Target, antibiotic biosynthesis monooxygenase (possibly a single domain of it): MGKLYVVAVTQSQPGKGAELKKALLELVAYAKTEPGFVKYDLHVEQGNADEFLFYEIWDDEKSLELHANTANMKAFGEKYGHLIKSTSLRKFDLA

Starting design, a 90-residue minibinder: MTLMEKLLEKVSKKFPEPKELMYFFNYLNELGLLSDEESKEFWKLIVKYTGVPPFKFYELVGDTPEQQKEKEELKESFKKEYEEFKKENQ

Predicted structure:
Amino acid sequence: MGKLYVVAVTQSQPGKGAELKKALLELVAYAKTEPGFVKYDLHVEQGNADEFLFYEIWDDEKSLELHANTANMKAFGEKYGHLIKSTSLRKFDLA
Amino acid sequence: MTLMEKLLEKVSKKFPEPKELMYFFNYLNELGLLSDEESKEFWKLIVKYTGVPPFKFYELVGDTPEQQKEKEELKESFKKEYEEFKKENQ
Repeated sequence: MGKLYVVAVTQSQPGKGAELKKALLELVAYAKTEPGFVKYDLHVEQGNADEFLFYEIWDDEKSLELHANTANMKAFGEKYGHLIKSTSLRKFDLA
Repeated sequence: MTLMEKLLEKVSKKFPEPKELMYFFNYLNELGLLSDEESKEFWKLIVKYTGVPPFKFYELVGDTPEQQKEKEELKESFKKEYEEFKKENQ
């Protein structure tokens, strides 16, 4: 019954934060149309333009998996993946 | 072969694992050694070479203490391979 909650912290390559932000906003728009989408909000760290946080809510783990394997996600990775230094993803349940 | 194709051919012999290639890619970008176009090309070549979907690469490279130690241990080898590459392709 519970939704899947996700925090994804993404670092851009040094000095590429502004470019990555524009690309990540395209991804946000795609996510809003996907099955199982609930929330997909992008945040930029105060004082650090190269650091981002996604707060995501999906209907279930299957919905997140489908998101990760969409054609849009694959195209995003090919087009913009060079801007990303690292990502960490953590999954949570509502307490 | 393009310059970035030659670079991948050289370093993949020494660092064939997807994680190692991503550490190398990040090493080059941290030092500003690639133009924007070279960075785009090299990224595409790494993805093609490894066959790892771009989304999965996120899981290989992070900033855990263990990952930072692994990256640090490879730095001298990365430097050596890149300097040799530059010399060979002057």

The site includes a helical stretch of the target from Met73 to His82, Ile84 and the strand from Lys85 to Thr87, and a segment from Gln11 to Lys16. All structures and binding effects here are computed, not measured. Each mutant is built on the reference, the best design so far, and compared with it. Mutations always refer to the binder.

## Mutant 1

Due to K40A, W43F and Y58F, the predicted interaction is essentially undisturbed. Ala40 still touches target His82. Phe43 keeps tryptophan's packing but cannot donate its hydrogen bond to the target's Gly77 backbone. Phe58 adds contact with target Gly81 and a backbone hydrogen bond with Thr87, so gains and losses may cancel. The starting design remains the reference.

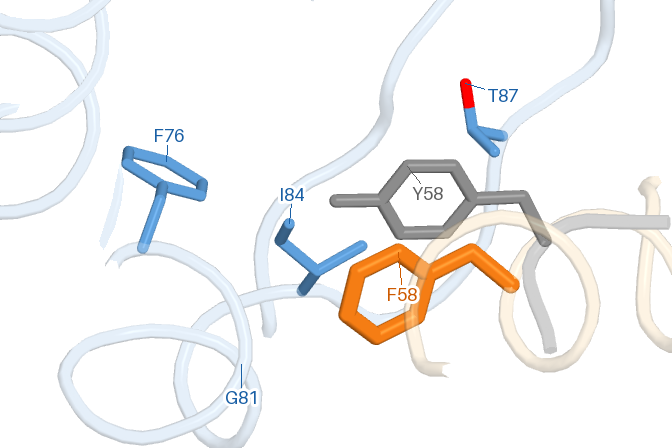
Y58F beside target Gly81, Ile84 and Thr87, with the old side chain gray, the new one orange and target residues blue. Throughout, dashed lines are the polar contacts of just the one model drawn; the text follows the consensus of the predictions, so the two can differ.

## Mutant 2

The predicted effect of P16K, P53E, Y58F and E73N on binding is an improvement. Glu53 reaches target Lys74, which proline did not. Phe58, lacking tyrosine's hydroxyl, rests on target Gly81 as well as Ile84 and Thr87. Binder positions 16 and 73 make no lasting contact, so the other two are likelier contributors. All four mutations enter the reference.

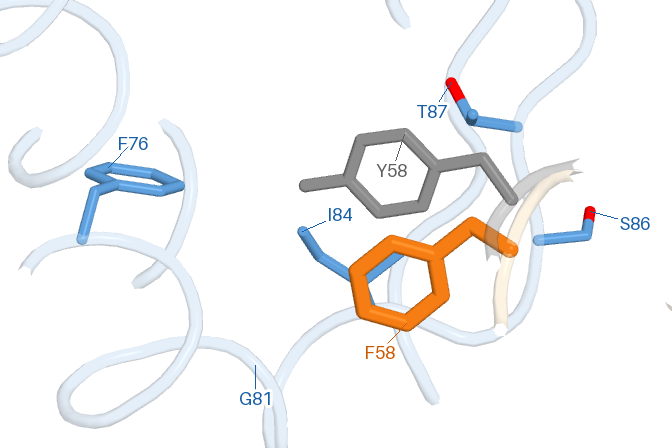
Y58F with target Phe76, Gly81, Ile84, Ser86 and Thr87.

## Mutant 3

As a result of N26F, K40E, K44A and F55Y, much predicted affinity is lost, and no reliable complex emerges. In the reference, binder Asn26 hydrogen-bonds to target Gln13 and the Lys85 backbone, which a phenylalanine side chain cannot do. Binder Phe55 lies against target Met73, Phe76, Gly77 and Ile84, a nonpolar patch that may resent a hydroxyl.

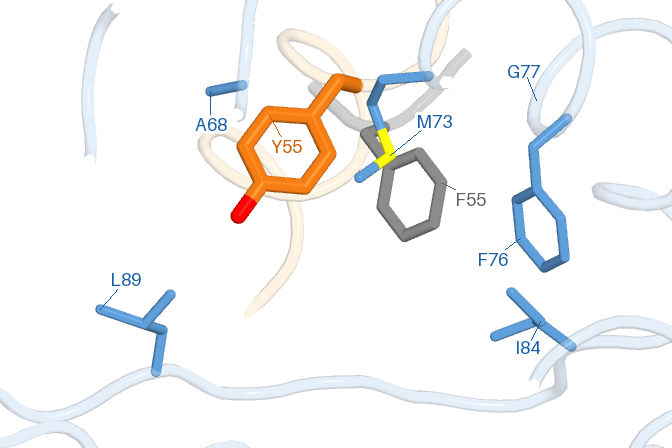
F55Y near target Met73, Phe76, Gly77 and Ile84.

## Mutant 4

My guess, from the prediction, is that M22I, W43Y, K44S and F58Y weaken binding. Tyr43 loses the hydrogen bond to target Gly77, and binder positions 22 and 44 lose faint contacts. Tyr58 bonds to the target backbone at Gly81 and Ile84, but those bonds may not repay the cost of stripping water from its hydroxyl.

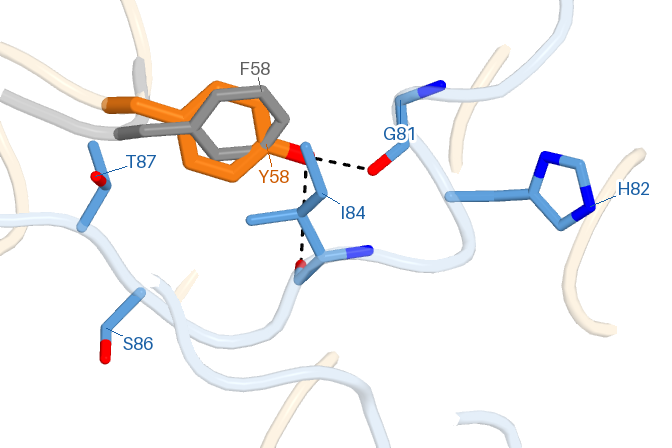
F58Y beside target Gly81, Ile84 and Thr87.

## Mutant 5

With the reference as the baseline, E30I, S39M, F55A and F58H sharply lower predicted affinity, leaving the binder's placement uncertain. Isoleucine cannot reproduce the salt bridge from binder Glu30 to target Lys85. Meanwhile, both phenylalanines in the binder's fourth helix become smaller or more polar, probably removing much of the hydrophobic contact around target Ile84.

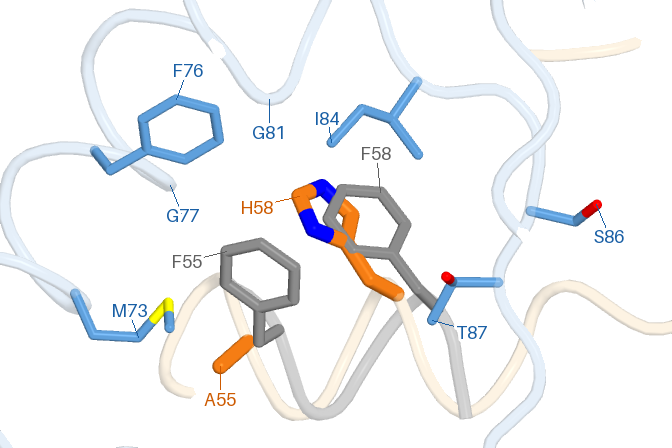
F58H and F55A overlaid on the reference pose, near target Met73, Phe76, Ile84 and Thr87.

## Mutant 6

Predicted binding under W43Y, E53P, D63L and N73K is impaired. Tyr43 again misses the bond to target Gly77, Pro53 gives up target Lys74, and binder Phe55 slips off target Phe76. Leu63 finds new packing against target Val9 and Gln11, apparently too little to compensate.

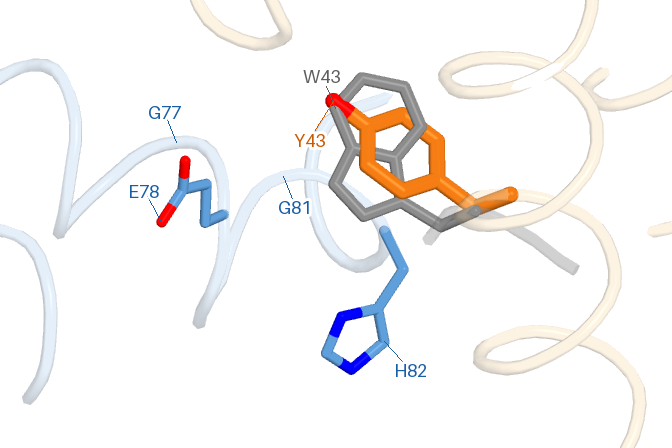
W43Y with target Gly77, Glu78, Gly81 and His82.

## Mutant 7

Due to W43F, K48D and Q68E, the modelled interaction is largely undisturbed. Binder positions 48 and 68 have no persistent target contact. Phe43 covers target Gly81 and His82 without the Gly77 hydrogen bond, suggesting that the ring's packing matters more than that bond. Some peripheral packing also disappears, including binder Glu53 on target Lys74. The reference stands.

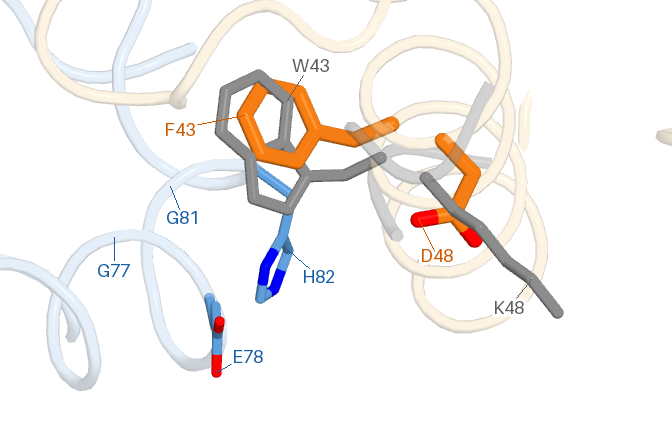
W43F and K48D, shown with target Gly77, Glu78, Gly81 and His82.

## Mutant 8

The computed effect of F25E, N29S and F58K on binding is a large reduction, with no dependable docking. Binder Phe25 had leaned on target His82, Asn29 on target Gln13, and Phe58 on target Gly81, Ile84 and Thr87. Replacing two packed rings with charges probably costs heavily, since charged groups prefer water.

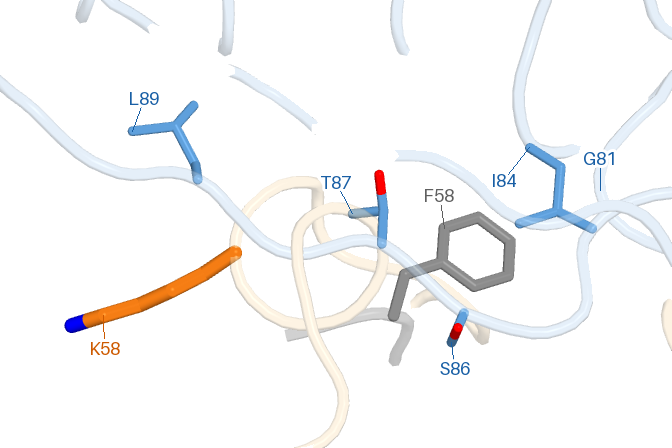
F58K superimposed on the reference pose, by target Gly81, Ile84 and Thr87.

## Mutant 9

As a result of M22I, F58H and D63N, predicted affinity is lost. His58 keeps target Thr87 but leaves Gly81 and Ile84, so a smaller, polar ring seems a poor fit. Ile22 loses methionine's glancing contact with target Ile84 and Lys85, while Asn63 only brushes the target, as aspartate did.

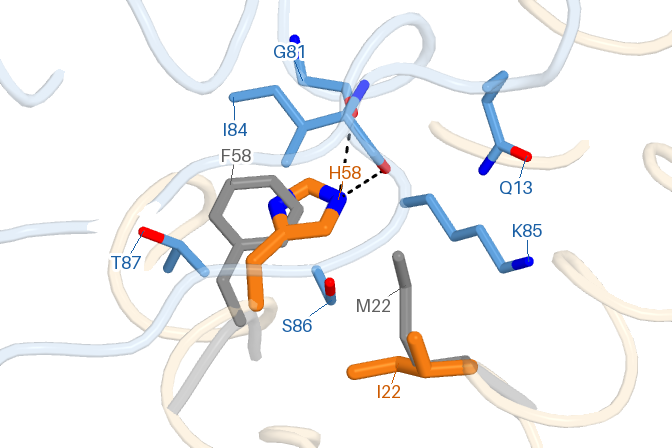
F58H and M22I with target Gln13, Gly81, Ile84, Lys85 and Thr87.

## Mutant 10

My guess, following the calculation, is that N26K, D36Y, V61E and D63W greatly weaken binding. No trustworthy complex is available to inspect. Tyr36 cannot form aspartate's salt bridge with target Lys16, and Lys26 replaces a hydrogen-bonding amide with a positive charge near target Lys85. Either could contribute, as could the added charge and bulk in the binder loop facing target Ser86.

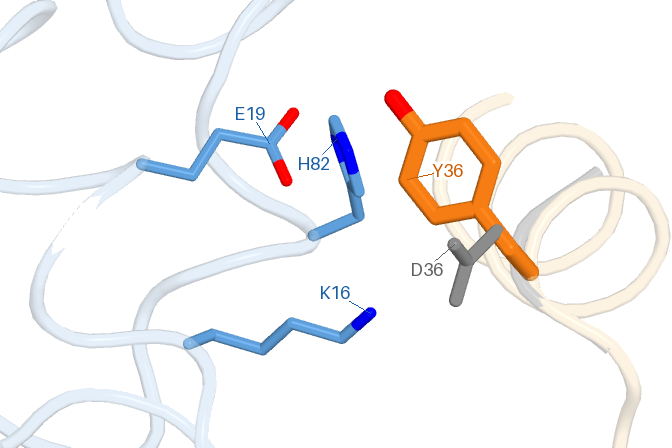
D36Y placed on the reference pose, near target Lys16, Glu19 and His82.

## Mutant 11

Relative to the reference, Y23F, K40A and F57L raise predicted affinity. Ala40 keeps lysine's contact with target His82, and binder positions 23 and 57 have no regular target contact before or after. Binder Trp43 gains a hydrogen bond to the target's Glu78 backbone. The gain may reflect a subtle reseating, though the contacts cannot assign it to one mutation. All three join the reference.

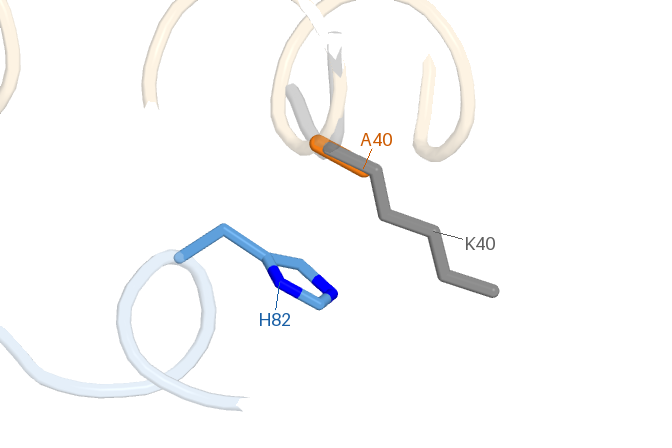
K40A next to target His82.

## Mutant 12

Binding under D36E, W43F, E53P and F58Y is predicted to be impaired. Glu36 keeps the salt bridge to target Lys16 but approaches the like charge of target Glu19. Phe43 loses both backbone hydrogen bonds, Pro53 leaves target Lys74, and binder Phe55 shifts off target Met73 and Phe76. Tyr58's added bond to target Gly81 does not make up the difference.

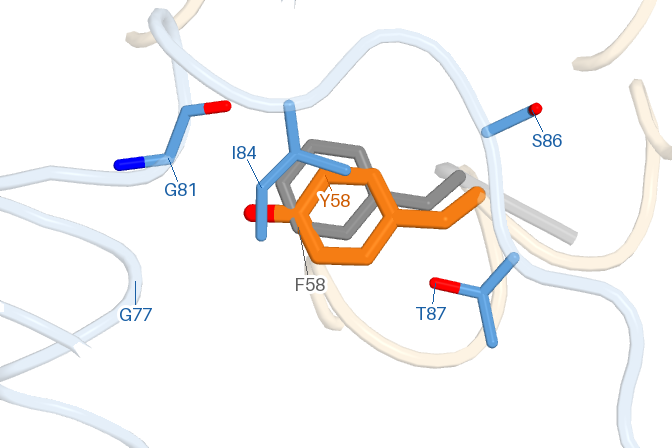
F58Y with target Gly77, Gly81, Ile84, Ser86 and Thr87.

## Mutant 13

Due to N26L, N29Q, K44Y and F58L, the predicted interaction is severely undermined, and the binder has no convincing position. Leucine resembles binder Asn26 in size but lacks the amide that bonds to target Gln13 and Lys85. Leu58 remains hydrophobic, yet may cover the target's Gly81 and adjacent strand less well than a flat ring.

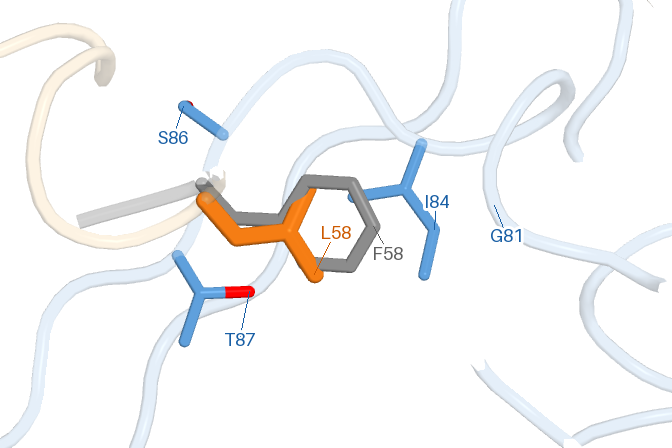
F58L overlaid on the reference pose, beside target Gly81, Ile84, Ser86 and Thr87.

## Mutant 14

The expected effect of W43Y, E53S and E59Q on binding is a reduction. Tyr43 drops the bonds to target Gly77 and Glu78, Ser53 fails to reach target Lys74, and Gln59 only grazes the target. Binder Phe55 trades target Met73 and Phe76 for Ala68 and Leu89, apparently a poorer seat.

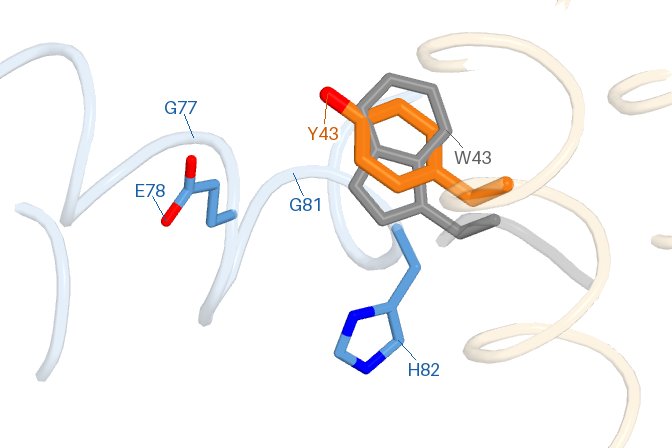
W43Y alongside target Gly77, Glu78, Gly81 and His82.

## Mutant 15

As a result of F15Y, D63N and K71Y, predicted affinity is neither gained nor lost. Tyr71 removes a positive charge near target Lys85, but binder Glu30 loses its salt bridge to that lysine, and Asn63 loses aspartate's hydrogen bond to target Gln11. Binder position 15 stays out of contact. These effects may offset one another, and the reference is retained.

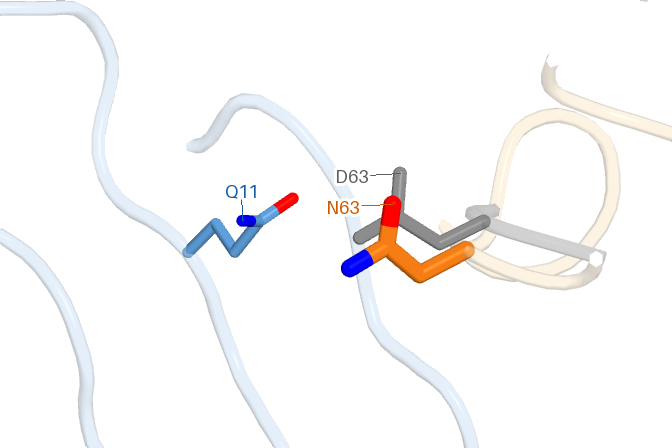
D63N near target Gln11.

## Mutant 16

My guess, based on the model, is that N26K, W43H and D63Y drastically weaken binding. No credible binding mode remains. Binder Asn26 is again replaced, histidine offers target Gly81 and His82 less surface than tryptophan, and a bulky ring takes the place of the aspartate bonded to target Gln11. Their separate costs are unknown.

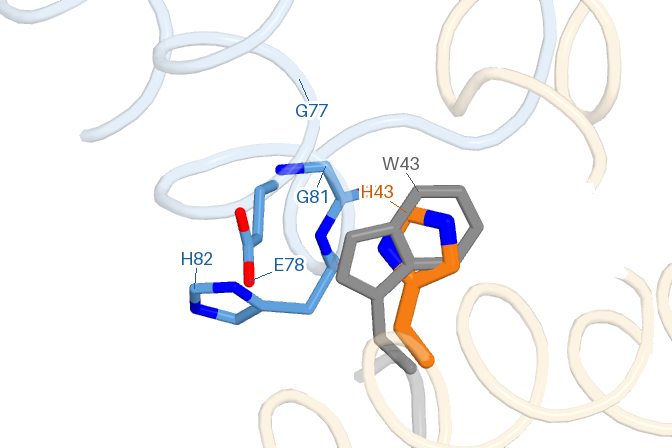
W43H laid onto the reference pose, with target Gly77, Glu78, Gly81 and His82.

## Mutant 17

Against the reference, P54I, V61A, D63R and K71G keep predicted affinity near baseline. Ile54 extends its packing to target Glu78, Arg63 forms a salt bridge with target Glu51, and Gly71 removes a like charge near target Lys85. However, binder Glu30, Trp43 and Glu53 each lose an interaction. The exchange looks even, and nothing is carried forward.

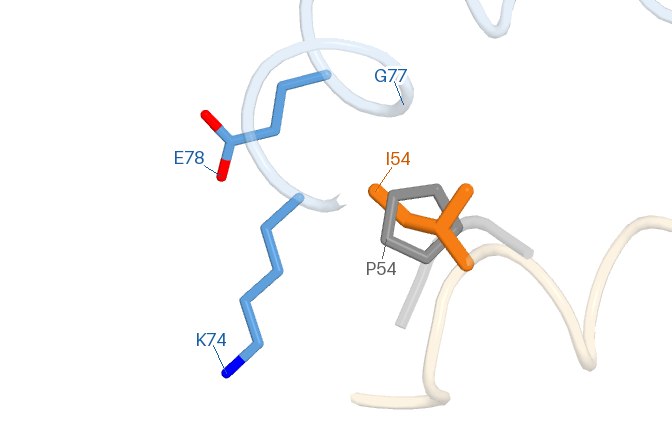
P54I with target Lys74, Gly77 and Glu78.

## Mutant 18

Computed binding under W43Y, F58M and K71D is impaired. Met58 preserves phenylalanine's contacts, and Asp71 removes the like charge without pairing with target Lys85. The visible losses are binder Glu53's contact with target Lys74 and the hydrogen bonds at binder position 43. Every mutant carrying Tyr43 falls short, which casts suspicion on it without isolating it.

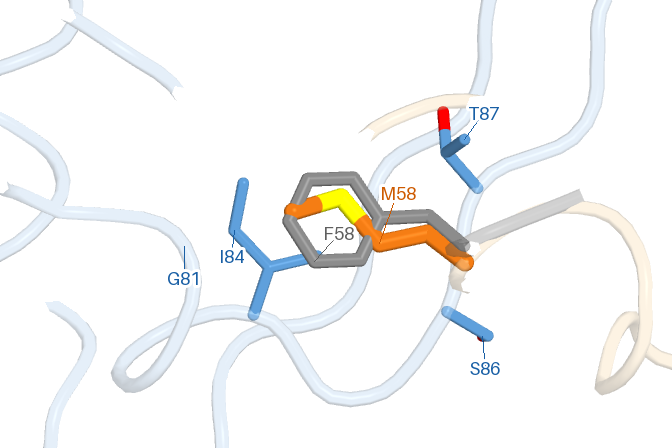
F58M beside target Gly81, Ile84, Ser86 and Thr87.

## What the predictions favor

Mutant 11 is the best design, combining P16K, Y23F, K40A, P53E, F57L, Y58F and E73N. It has a confidently modelled interface and is predicted to bind far better than the starting design.

Final sequence: MTLMEKLLEKVSKKFKEPKELMFFFNYLNELGLLSDEESAEFWKLIVKYTGVEPFKLFELVGDTPEQQKEKENLKESFKKEYEEFKKENQ

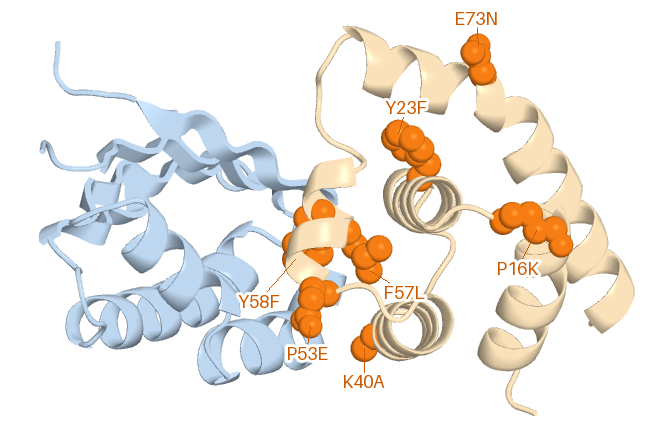
The final complex, with the target pale blue, the binder pale orange and side chains that differ from the start as orange spheres.

Because mutations always come in groups, these preferences are inferences. The predictions favor an aromatic core: binder Phe58 over target Gly81, Ile84, Ser86 and Thr87, Phe55 on target Met73 and Phe76, and Phe25 on target His82. Binder Trp43 covers target Gly81 and His82 while bonding to the nearby backbone, and phenylalanine can sometimes stand in for it.

Around that core, they favor binder Asn26 for target Gln13 and Lys85, and acidic residues at binder positions 30, 36 and 53, facing target Lys85, Lys16 and Lys74. The contacts at 30 and 53 can be lost without a net predicted cost. Alanine suffices at binder position 40, and positions 54, 63 and 71 allow some variety.

On the binder, the predictions argue against replacing Asn26, whose every substitution accompanies a large loss, and against tyrosine or histidine at position 43, large aromatic rings at 63, and shrinking or adding polarity to the phenylalanines at 25, 55 and 58.